Side-chain replacements in a minibinder against a bacterial pyrophosphokinase

An isoleucine on a β-strand, flanked by a valine and a lysine, is the landmark of this site on 2-amino-4-hydroxy-6-hydroxymethyldihydropteridine pyrophosphokinase from Bacteroidota. An 86-residue minibinder is modelled against that strand and a neighbouring helix. Structures and outcomes alike are computed: each effect is judged by how a prediction model rates the interface, and nothing is measured in a laboratory.

Target sequence, possibly one domain of the protein: MIDVFLLLGSNLGNRQLLLQQAIAHIGGRVAPVIKVSPVYETQSWGKTNLPDYLNQVIMLQTTLTAKQVLDRVLAIETELGRKREEKWGSRTIDIDILFYGDAVINQPDLVVPHPQLHHRRFTLEPLGMIAPDLIHPVLNKTILDLKNNLNDNLIVKKL

Starting binder sequence: MEERRREALAQFREAAELAMNYAKRNKTSEPLNFMTVYEDDDGELRTIKVSLQYDPETGDFSFTMEASDDEDKEIFYKLLKRLLHR

Folding the sequences together gives this model.
């Protein structure tokens, strides 16, 4: 069994409902969800008429390969996005792979660990809540260390 | 109706067993939050949320459960109670 961490994101419509829909599809089509973070909101400072982003991190345990996980989460994004695409023009749900065990993967369509996770407070806050001691296999630092050294000044609020 | 709940029960059981094994393997007393979500026949989402806590000293689990549907709460609660008594 491999531990997989996914970042969920939504900024359109009923954002909480969309996160729950994603969890339902992931649990049924990818793997059992065995950890779920609180939902966090990133303040946009009112620069658009779009709602602030909600983010949540979940952990799965699976026997699927990283490519199989990617293919299934992309299908879920497309299906949930297709239901909502006509109203807002942007994606309604994002599902990103943060980690696939301690693997380091560098393919054009699959980069693991996620290349931006260590720069993003909206990722490290929920991830640090459920996996503070997880070691980044490239940076050799814990998630808590990465969070504590962030230069990202966005306000991220636990809901 | 019964089919959708049956599938959710299977997913819940698997998640609960994995969460229990995770807590035992890591010998952690930190609350472990897992969730099962499924869609009923009316298209409404039903949620079951568990906060599971392991006591490494005694080997016992405790939990709290929230469910969006009262019947689900009773059914999923009984399942989790049985799993924890093994």
């Amino acid at each position: 069994m491999i531990d997989v961490f996914l970042l969920l994101g939504s900024n359109l419509g009923n954002r909480q409902l969309l996160l729950q829909q994603a969890i339902a599809h992931i649990g049924g089509r990818v793997a059992p969800v065995i950890k779920v973070s609180p939902v966090y909101e990133t303040q946009s400072w009112g620069k658009t008429n779009l709602p602030d982003y909600l983010n949540q991190v979940i952990m799965l345990q699976t026997t699927l390969t990283a490519k199989q996980v990617l293919d299934r989460v992309l299908a879920i994004e497309t299906e949930l996005g297709r239901k909502r695409e006509e109203k807002w023009g942007s994606r309604t749900i994002d599902i990103d792979i943060l980690f696939y065990g301690d693997a380091v993967i560098n393919q054009p369509d699959l980069v693991v660990p996620h290349p931006q996770l260590h720069h993003r407070r909206f990722t490290l806050e929920p991830l640090g809540m459920i996996a503070p001691d997880l070691i980044h296999p490239v940076l050799n630092k814990t998630i808590l260390d990465l969070k504590n050294n962030l230069n990202d000044n966005l306000i991220v609020k636990k809901l | 109706m019964e089919e959708r709940r049956r599938e959710a029960l299977a997913q819940f059981r698997e998640a609960a067993e994995l969460a229990m094994n995770y807590a035992k393997r890591n010998k952690t007393s930190e609350p472990l939050n897992f969730m099962t979500v499924y869609e009923d026949d009316d298209g409404e989402l039903r949620t079951i949320k568990v906060s599971l806590q392991y006591d490494p000293e005694t080997g016992d689990f405790s939990f709290t459960m929230e469910a969006s549907d009262d019947e689900d709460k009773e059914i999923f609660y009984k399942l989790l109670k049985r799993l924890l008594h093994r």

The binder's first helix lies over target P32 and the landmark I34. Its first strand makes a backbone hydrogen bond with target V36 and, together with its second strand, reaches the target helix around Q20. All replacements are in the binder, and each mutant is made from and compared with the current lead, the best design up to that point.

Mutant 1. The replacement is L to V at position 84, in the second helix, where the leucine has no lasting contact with the target. The result is a predicted gain, and the mutant becomes the current lead. Valine makes no consistent contact either, so the contacts do not explain the improvement.

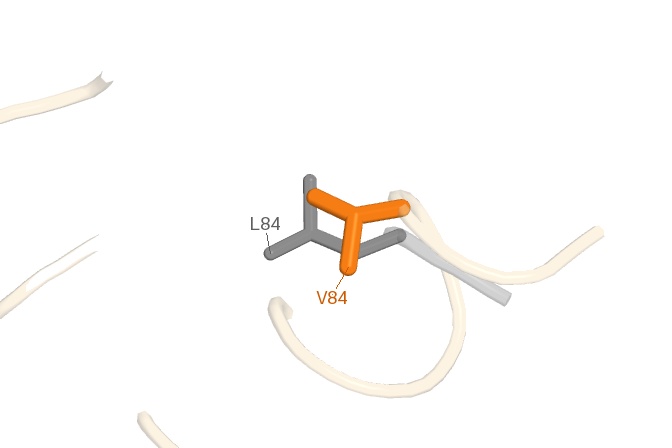
L to V at position 84, with the old side chain in gray and the new in orange; target residues, blue in other close-ups, are too distant to appear. Only one of the repeated predictions is pictured each time, with dashes for its possible hydrogen bonds; the text counts only contacts that most of the models share.

Mutant 2. N to T at position 33 alters a first-strand residue whose backbone hydrogen-bonds to that of target V36. The prediction is essentially unchanged, and the current lead stays. Threonine keeps the same bond, probably because a link between main chains depends little on the side chain.

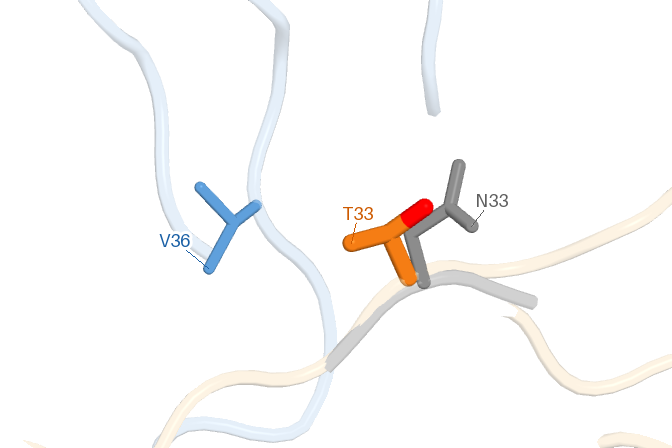
N to T at position 33, with target V36.

Mutant 3. In the first helix, L to N at position 18 replaces a leucine that rests against target M1, P32 and I34. A large predicted loss follows, and leucine is retained. The binder can no longer be placed with confidence, which suggests that a short, polar amide covers this nonpolar patch poorly.

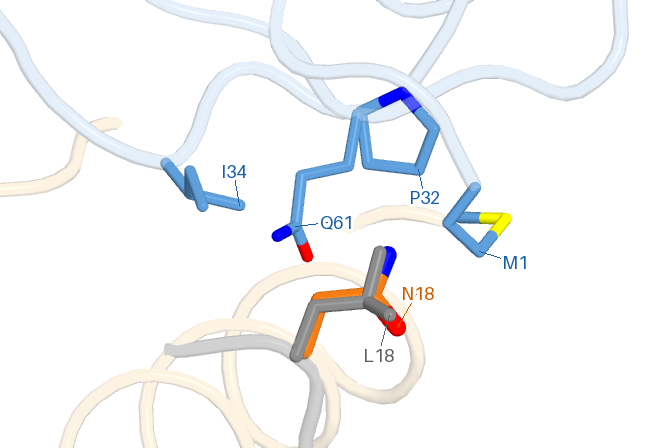
L to N at position 18, with target M1, P32, I34 and Q61.

Mutant 4. A to V at position 15 comes with F to L at position 34. The alanine, in the first helix, grazes target P32, V33 and I34, while the phenylalanine, in the first strand, lies against target I34. The pair gives a large predicted loss and is discarded. No reliable binding arrangement emerges. Valine may crowd a tight space or leucine may underfill the ring's place, but the effects cannot be separated.

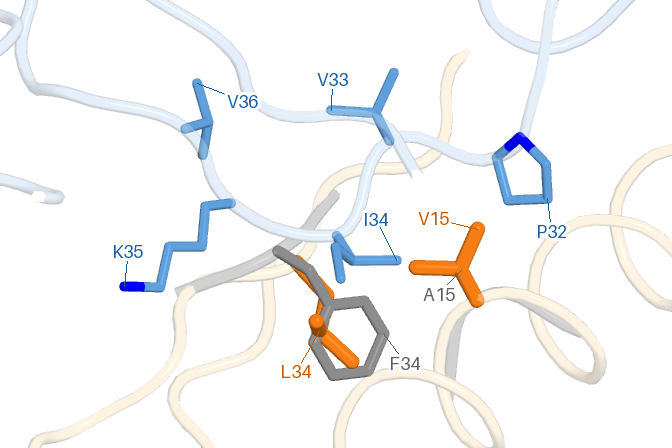
A to V at position 15 and F to L at position 34, overlaid on the earlier design's pose, with target P32 through V36.

Mutant 5. R to K at position 25 exchanges a first-helix arginine that just reaches target Q61. The predicted effect is neutral, so arginine stays. Lysine keeps the positive charge but has no regular partner, implying that the faint contact with Q61 contributes little.

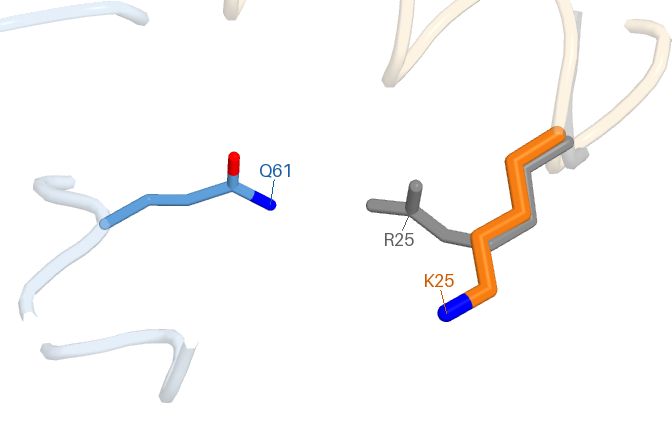
R to K at position 25, with target Q61.

Mutant 6. On the first strand, L to N at position 32 replaces a leucine that leans on target K35. This brings a predicted gain and is carried forward. Asparagine still lies against K35, and now hydrogen-bonds both to it and to the backbone of target I34, while binder Y22 gives up its own bond to K35. An amide can donate and accept hydrogen bonds, which probably suits this polar spot better than a hydrocarbon does.

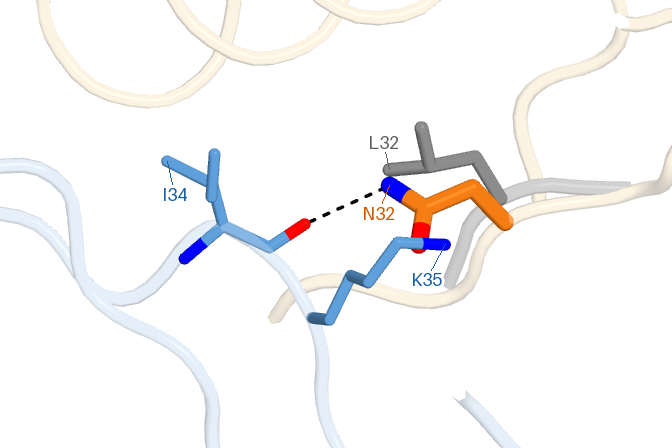
L to N at position 32, with target I34 and K35.

Mutant 7. L to R at position 18 changes the leucine covering target M1, P32 and I34. The outcome is a predicted loss, and the current lead stands. Arginine keeps those contacts and also reaches target Q61, hydrogen-bonding to its backbone. Its long carbon stem may mimic leucine in a way asparagine cannot, yet the new bond apparently fails to repay the cost of a charge beside a nonpolar patch.

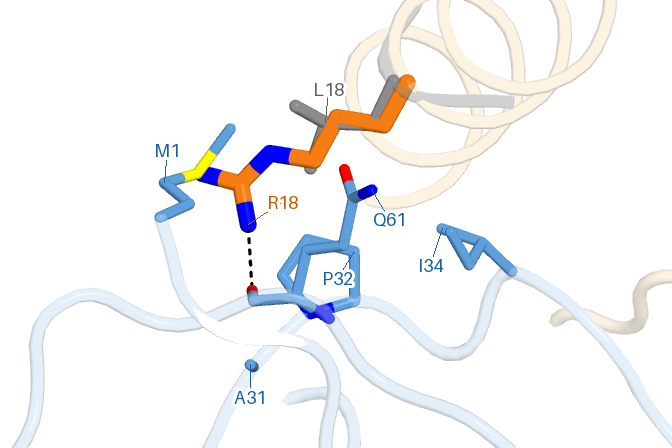
L to R at position 18, with target M1, A31, P32, I34 and Q61.

Mutant 8. Here A to V at position 15 is paired with N to Q at position 32. The alanine lightly touches target P32, V33 and I34, and the asparagine bonds to target K35 and the I34 backbone. The predicted loss is large, and neither replacement is kept. The binder's placement becomes uncertain. Valine at 15, shared with mutant 4, is a suspect, although the longer glutamine could also misplace the amide.

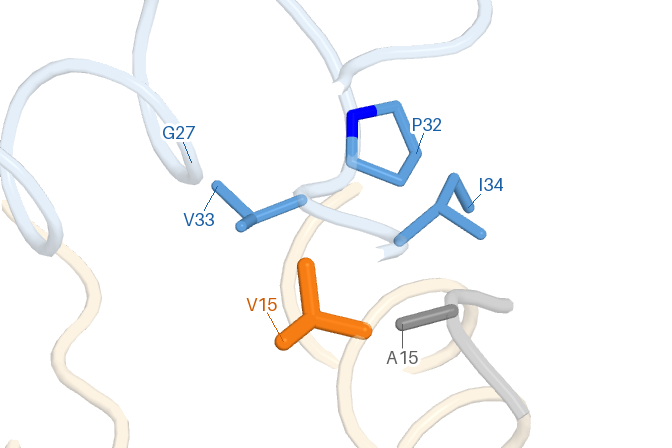
A to V at position 15, with target G27, P32, V33 and I34.

Mutant 9. V to L at position 37 enlarges a first-strand residue seated against Q20, I23 and A24 of the target helix. It causes a large predicted loss and is dropped. With no trustworthy model of the complex, the reason is conjectural: leucine may be too long for the space, and it lacks the β-branching that suits valine to a strand.

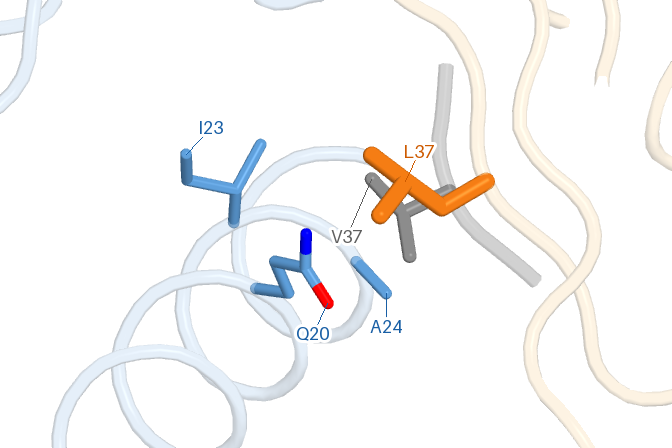
V to L at position 37, with target Q20, I23 and A24.

Mutant 10. F to I at position 34 removes the binder's aromatic ring from beside target I34. The mutant shows a large predicted loss, so phenylalanine remains. The new isoleucine only skims target V33, I34 and V36. Binder N32 also loses its hydrogen bond to target K35, and binder M35 its packing against target I23, so the ring seems to help seat the surrounding strand.

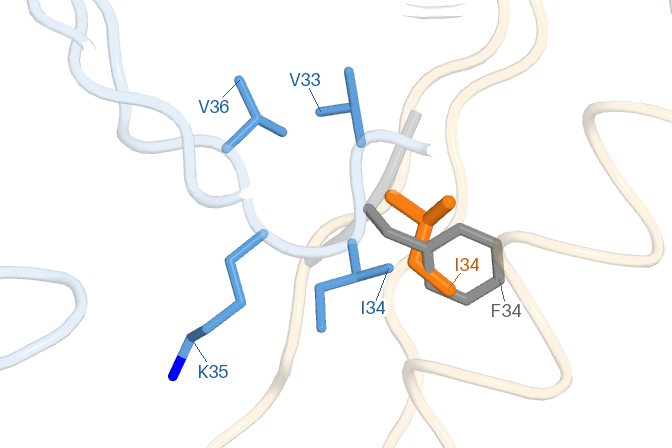
F to I at position 34, with target V33, I34, K35 and V36.

Mutant 11. Further along the first strand, Y to V at position 38 replaces a tyrosine in marginal contact with target A24. A predicted loss leaves the current lead in place. Valine touches A24 just as lightly, so the contacts offer no explanation.

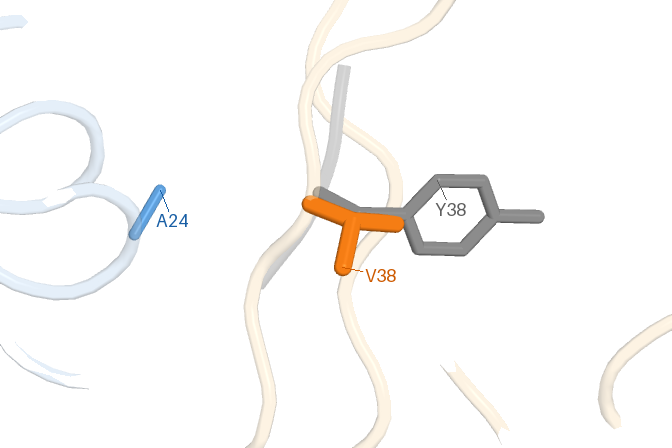
Y to V at position 38, with target A24.

Mutant 12. The first helix receives A to L at position 15 and Y to R at position 22. The alanine brushes target P32, V33 and I34, and the tyrosine lies across target I34, K35 and M59. Together they produce a large predicted loss and are set aside. No dependable complex is predicted. Crowding at 15 again fits, but so does trading an aromatic ring for a positive charge beside target K35.

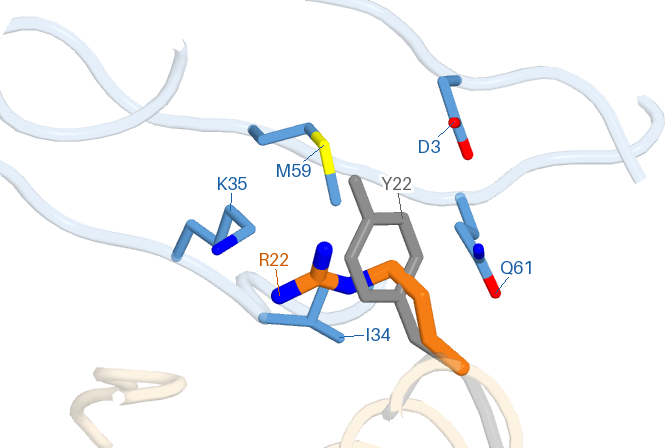
Y to R at position 22, overlaid on the earlier design's pose, with target D3, I34, K35, M59 and Q61.

Mutant 13. Q to A at position 11 shortens a first-helix side chain that scarcely meets target G27 and G28. The result is a large predicted loss, and glutamine is kept. The binder has no well-defined placement, which so light a contact does not readily explain. Glutamine may fill space over the glycines or support the binder's own fold.

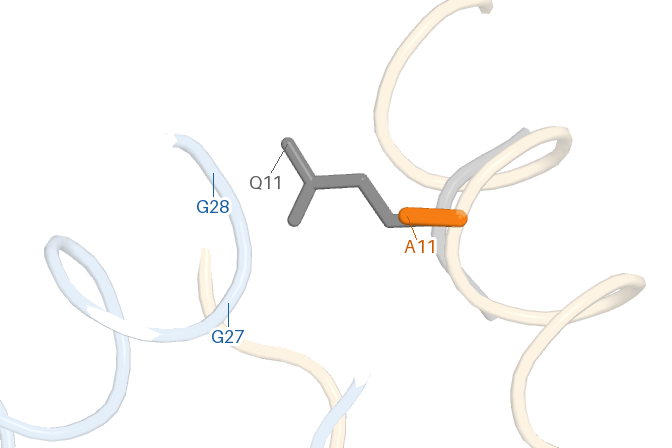
Q to A at position 11, with target G27 and G28.

Mutant 14. N to D at position 33 is combined with T to S at position 47. The asparagine makes the backbone bond to target V36, and the threonine, in the second strand, grazes target Q20. A predicted gain makes this mutant the current lead. Aspartate preserves the bond and serine the light touch, so the contacts reveal no cause, and neither replacement can be credited alone.

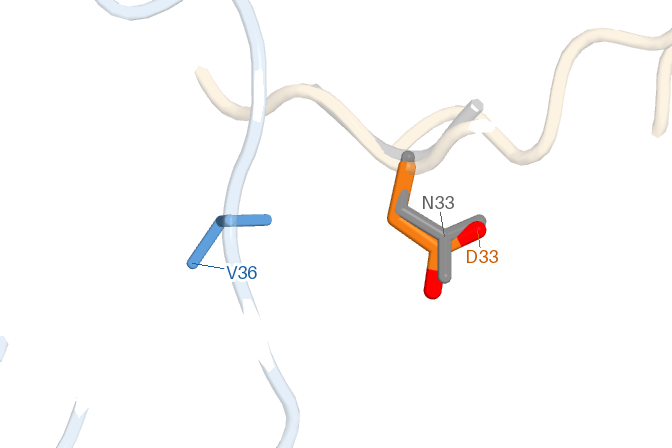
N to D at position 33, with target V36.

Mutant 15. E to S at position 2, in a loop, accompanies N to K at position 26, in the first helix. Neither original residue touches the target consistently. The pair yields a predicted gain and is carried forward. The new residues also lack lasting contacts, leaving the gain unexplained, though a shift in the binder's overall charge is one possibility.

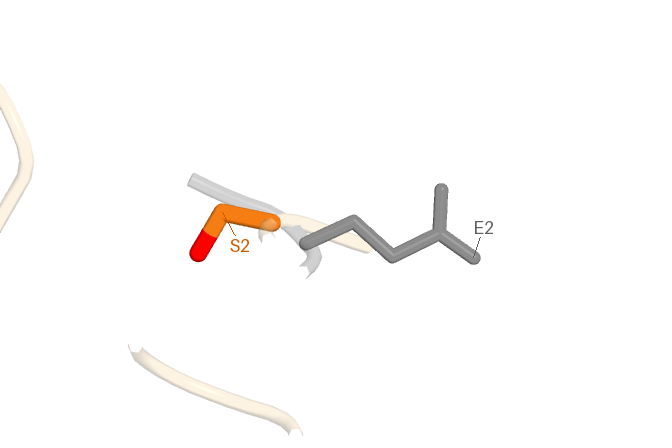
E to S at position 2, with no target residue near enough to draw.

Mutant 16. The replacements are R to S at position 25 and N to E at position 32. In the current lead, the arginine forms a salt bridge with target D3, and the asparagine bonds to target K35 and the I34 backbone. A large predicted loss rules the pair out. The binder adopts a different pose, in which serine has no regular contact and glutamate hydrogen-bonds to target N14. Removing either polar anchor, or both, may allow the shift.

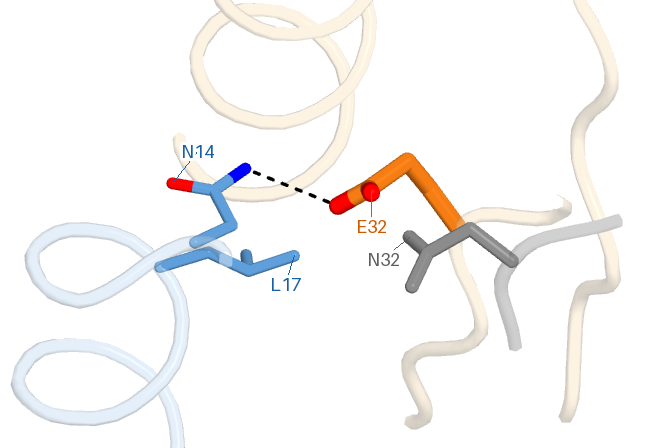
N to E at position 32, with the old binder overlaid on the new pose beside target N14 and L17.

Mutant 17. R to S at position 25 now comes with F to L at position 34, replacing the partners of target D3 and I34, respectively. The predicted loss is large, and the current lead is unchanged. Leucine still lies against target I34, but the salt bridge disappears, as does the hydrogen bond from binder N32 to target K35. That bond is also lost in mutant 10, which points to the missing ring without excluding a role for the arginine.

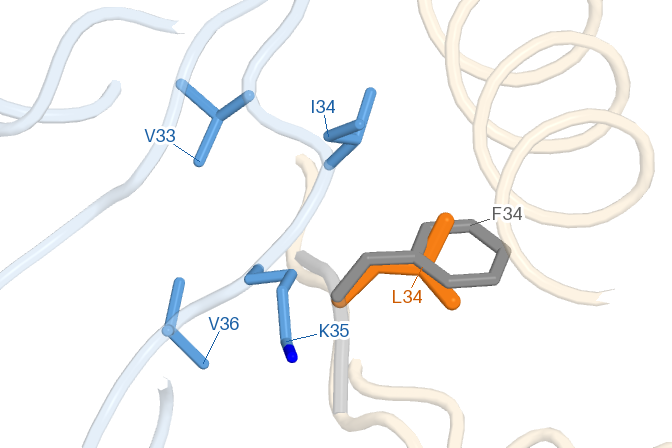
F to L at position 34, with target V33, I34, K35 and V36.

Mutant 18. A to M at position 19 is paired with M to V at position 35. The first-helix alanine just reaches target I34, and the first-strand methionine rests on target I23. The mutant suffers a large predicted loss and is not kept. Its binding geometry is unresolved. Added bulk at 19 may push the helix away, or valine at 35 may fall short of I23.

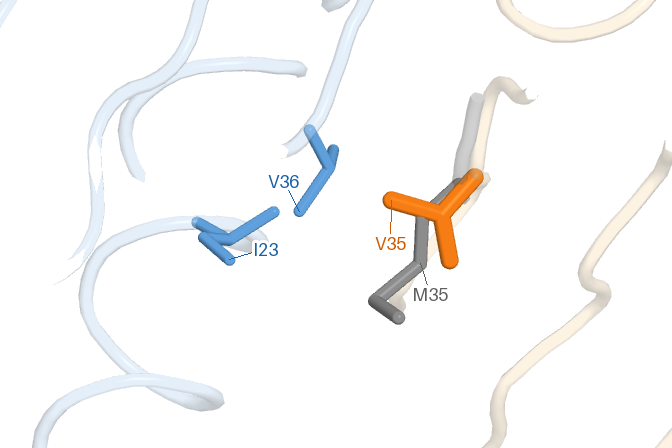
M to V at position 35, with target I23 and V36.

The best design overall is mutant 15, a large predicted gain over the start with a confidently modelled interface. It carries E to S at position 2, N to K at position 26, L to N at position 32, N to D at position 33, T to S at position 47 and L to V at position 84.

Final binder sequence: MSERRREALAQFREAAELAMNYAKRKKTSEPNDFMTVYEDDDGELRSIKVSLQYDPETGDFSFTMEASDDEDKEIFYKLLKRLVHR

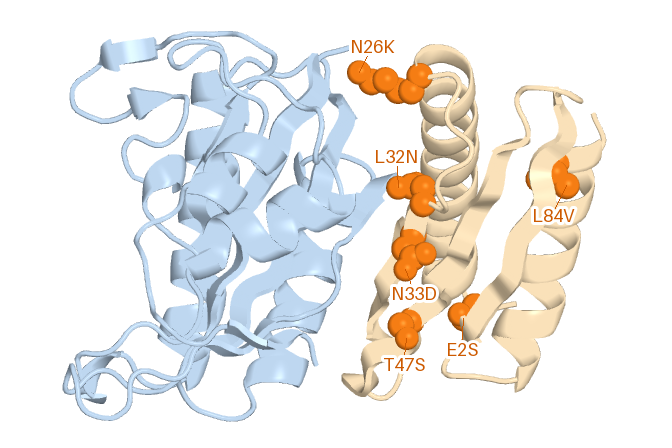
The whole final complex, with the target in pale blue, the binder in pale orange and the side chains that differ from the start as orange spheres.

The predictions favor a binder with a closely fitted nonpolar centre: leucine at 18 over target M1, P32 and I34, phenylalanine at 34 against target I34, and a compact valine at 37 against the target helix. Binder E14 on target P32, Y22 on K35 and M59, M35 on I23, and L45 on L17, Q20 and Q21 complete the packing, though none of these is varied alone.

Around that centre, they favor asparagine at 32, bonding to target K35 and the I34 backbone, and a main-chain bond from position 33 to target V36, which asparagine, threonine and aspartate all supply. Arginine at 25 adds a modelled salt bridge to target D3, whose separate value is uncertain. Binder Q11 and Y38 are worth keeping despite their light contacts.

The predictions disfavor polar or charged side chains at 18, loss of the ring at 34 and a longer side chain at 37. On the weaker evidence of paired replacements, they also argue against enlarging the alanines at 15 and 19 or lengthening the asparagine at 32.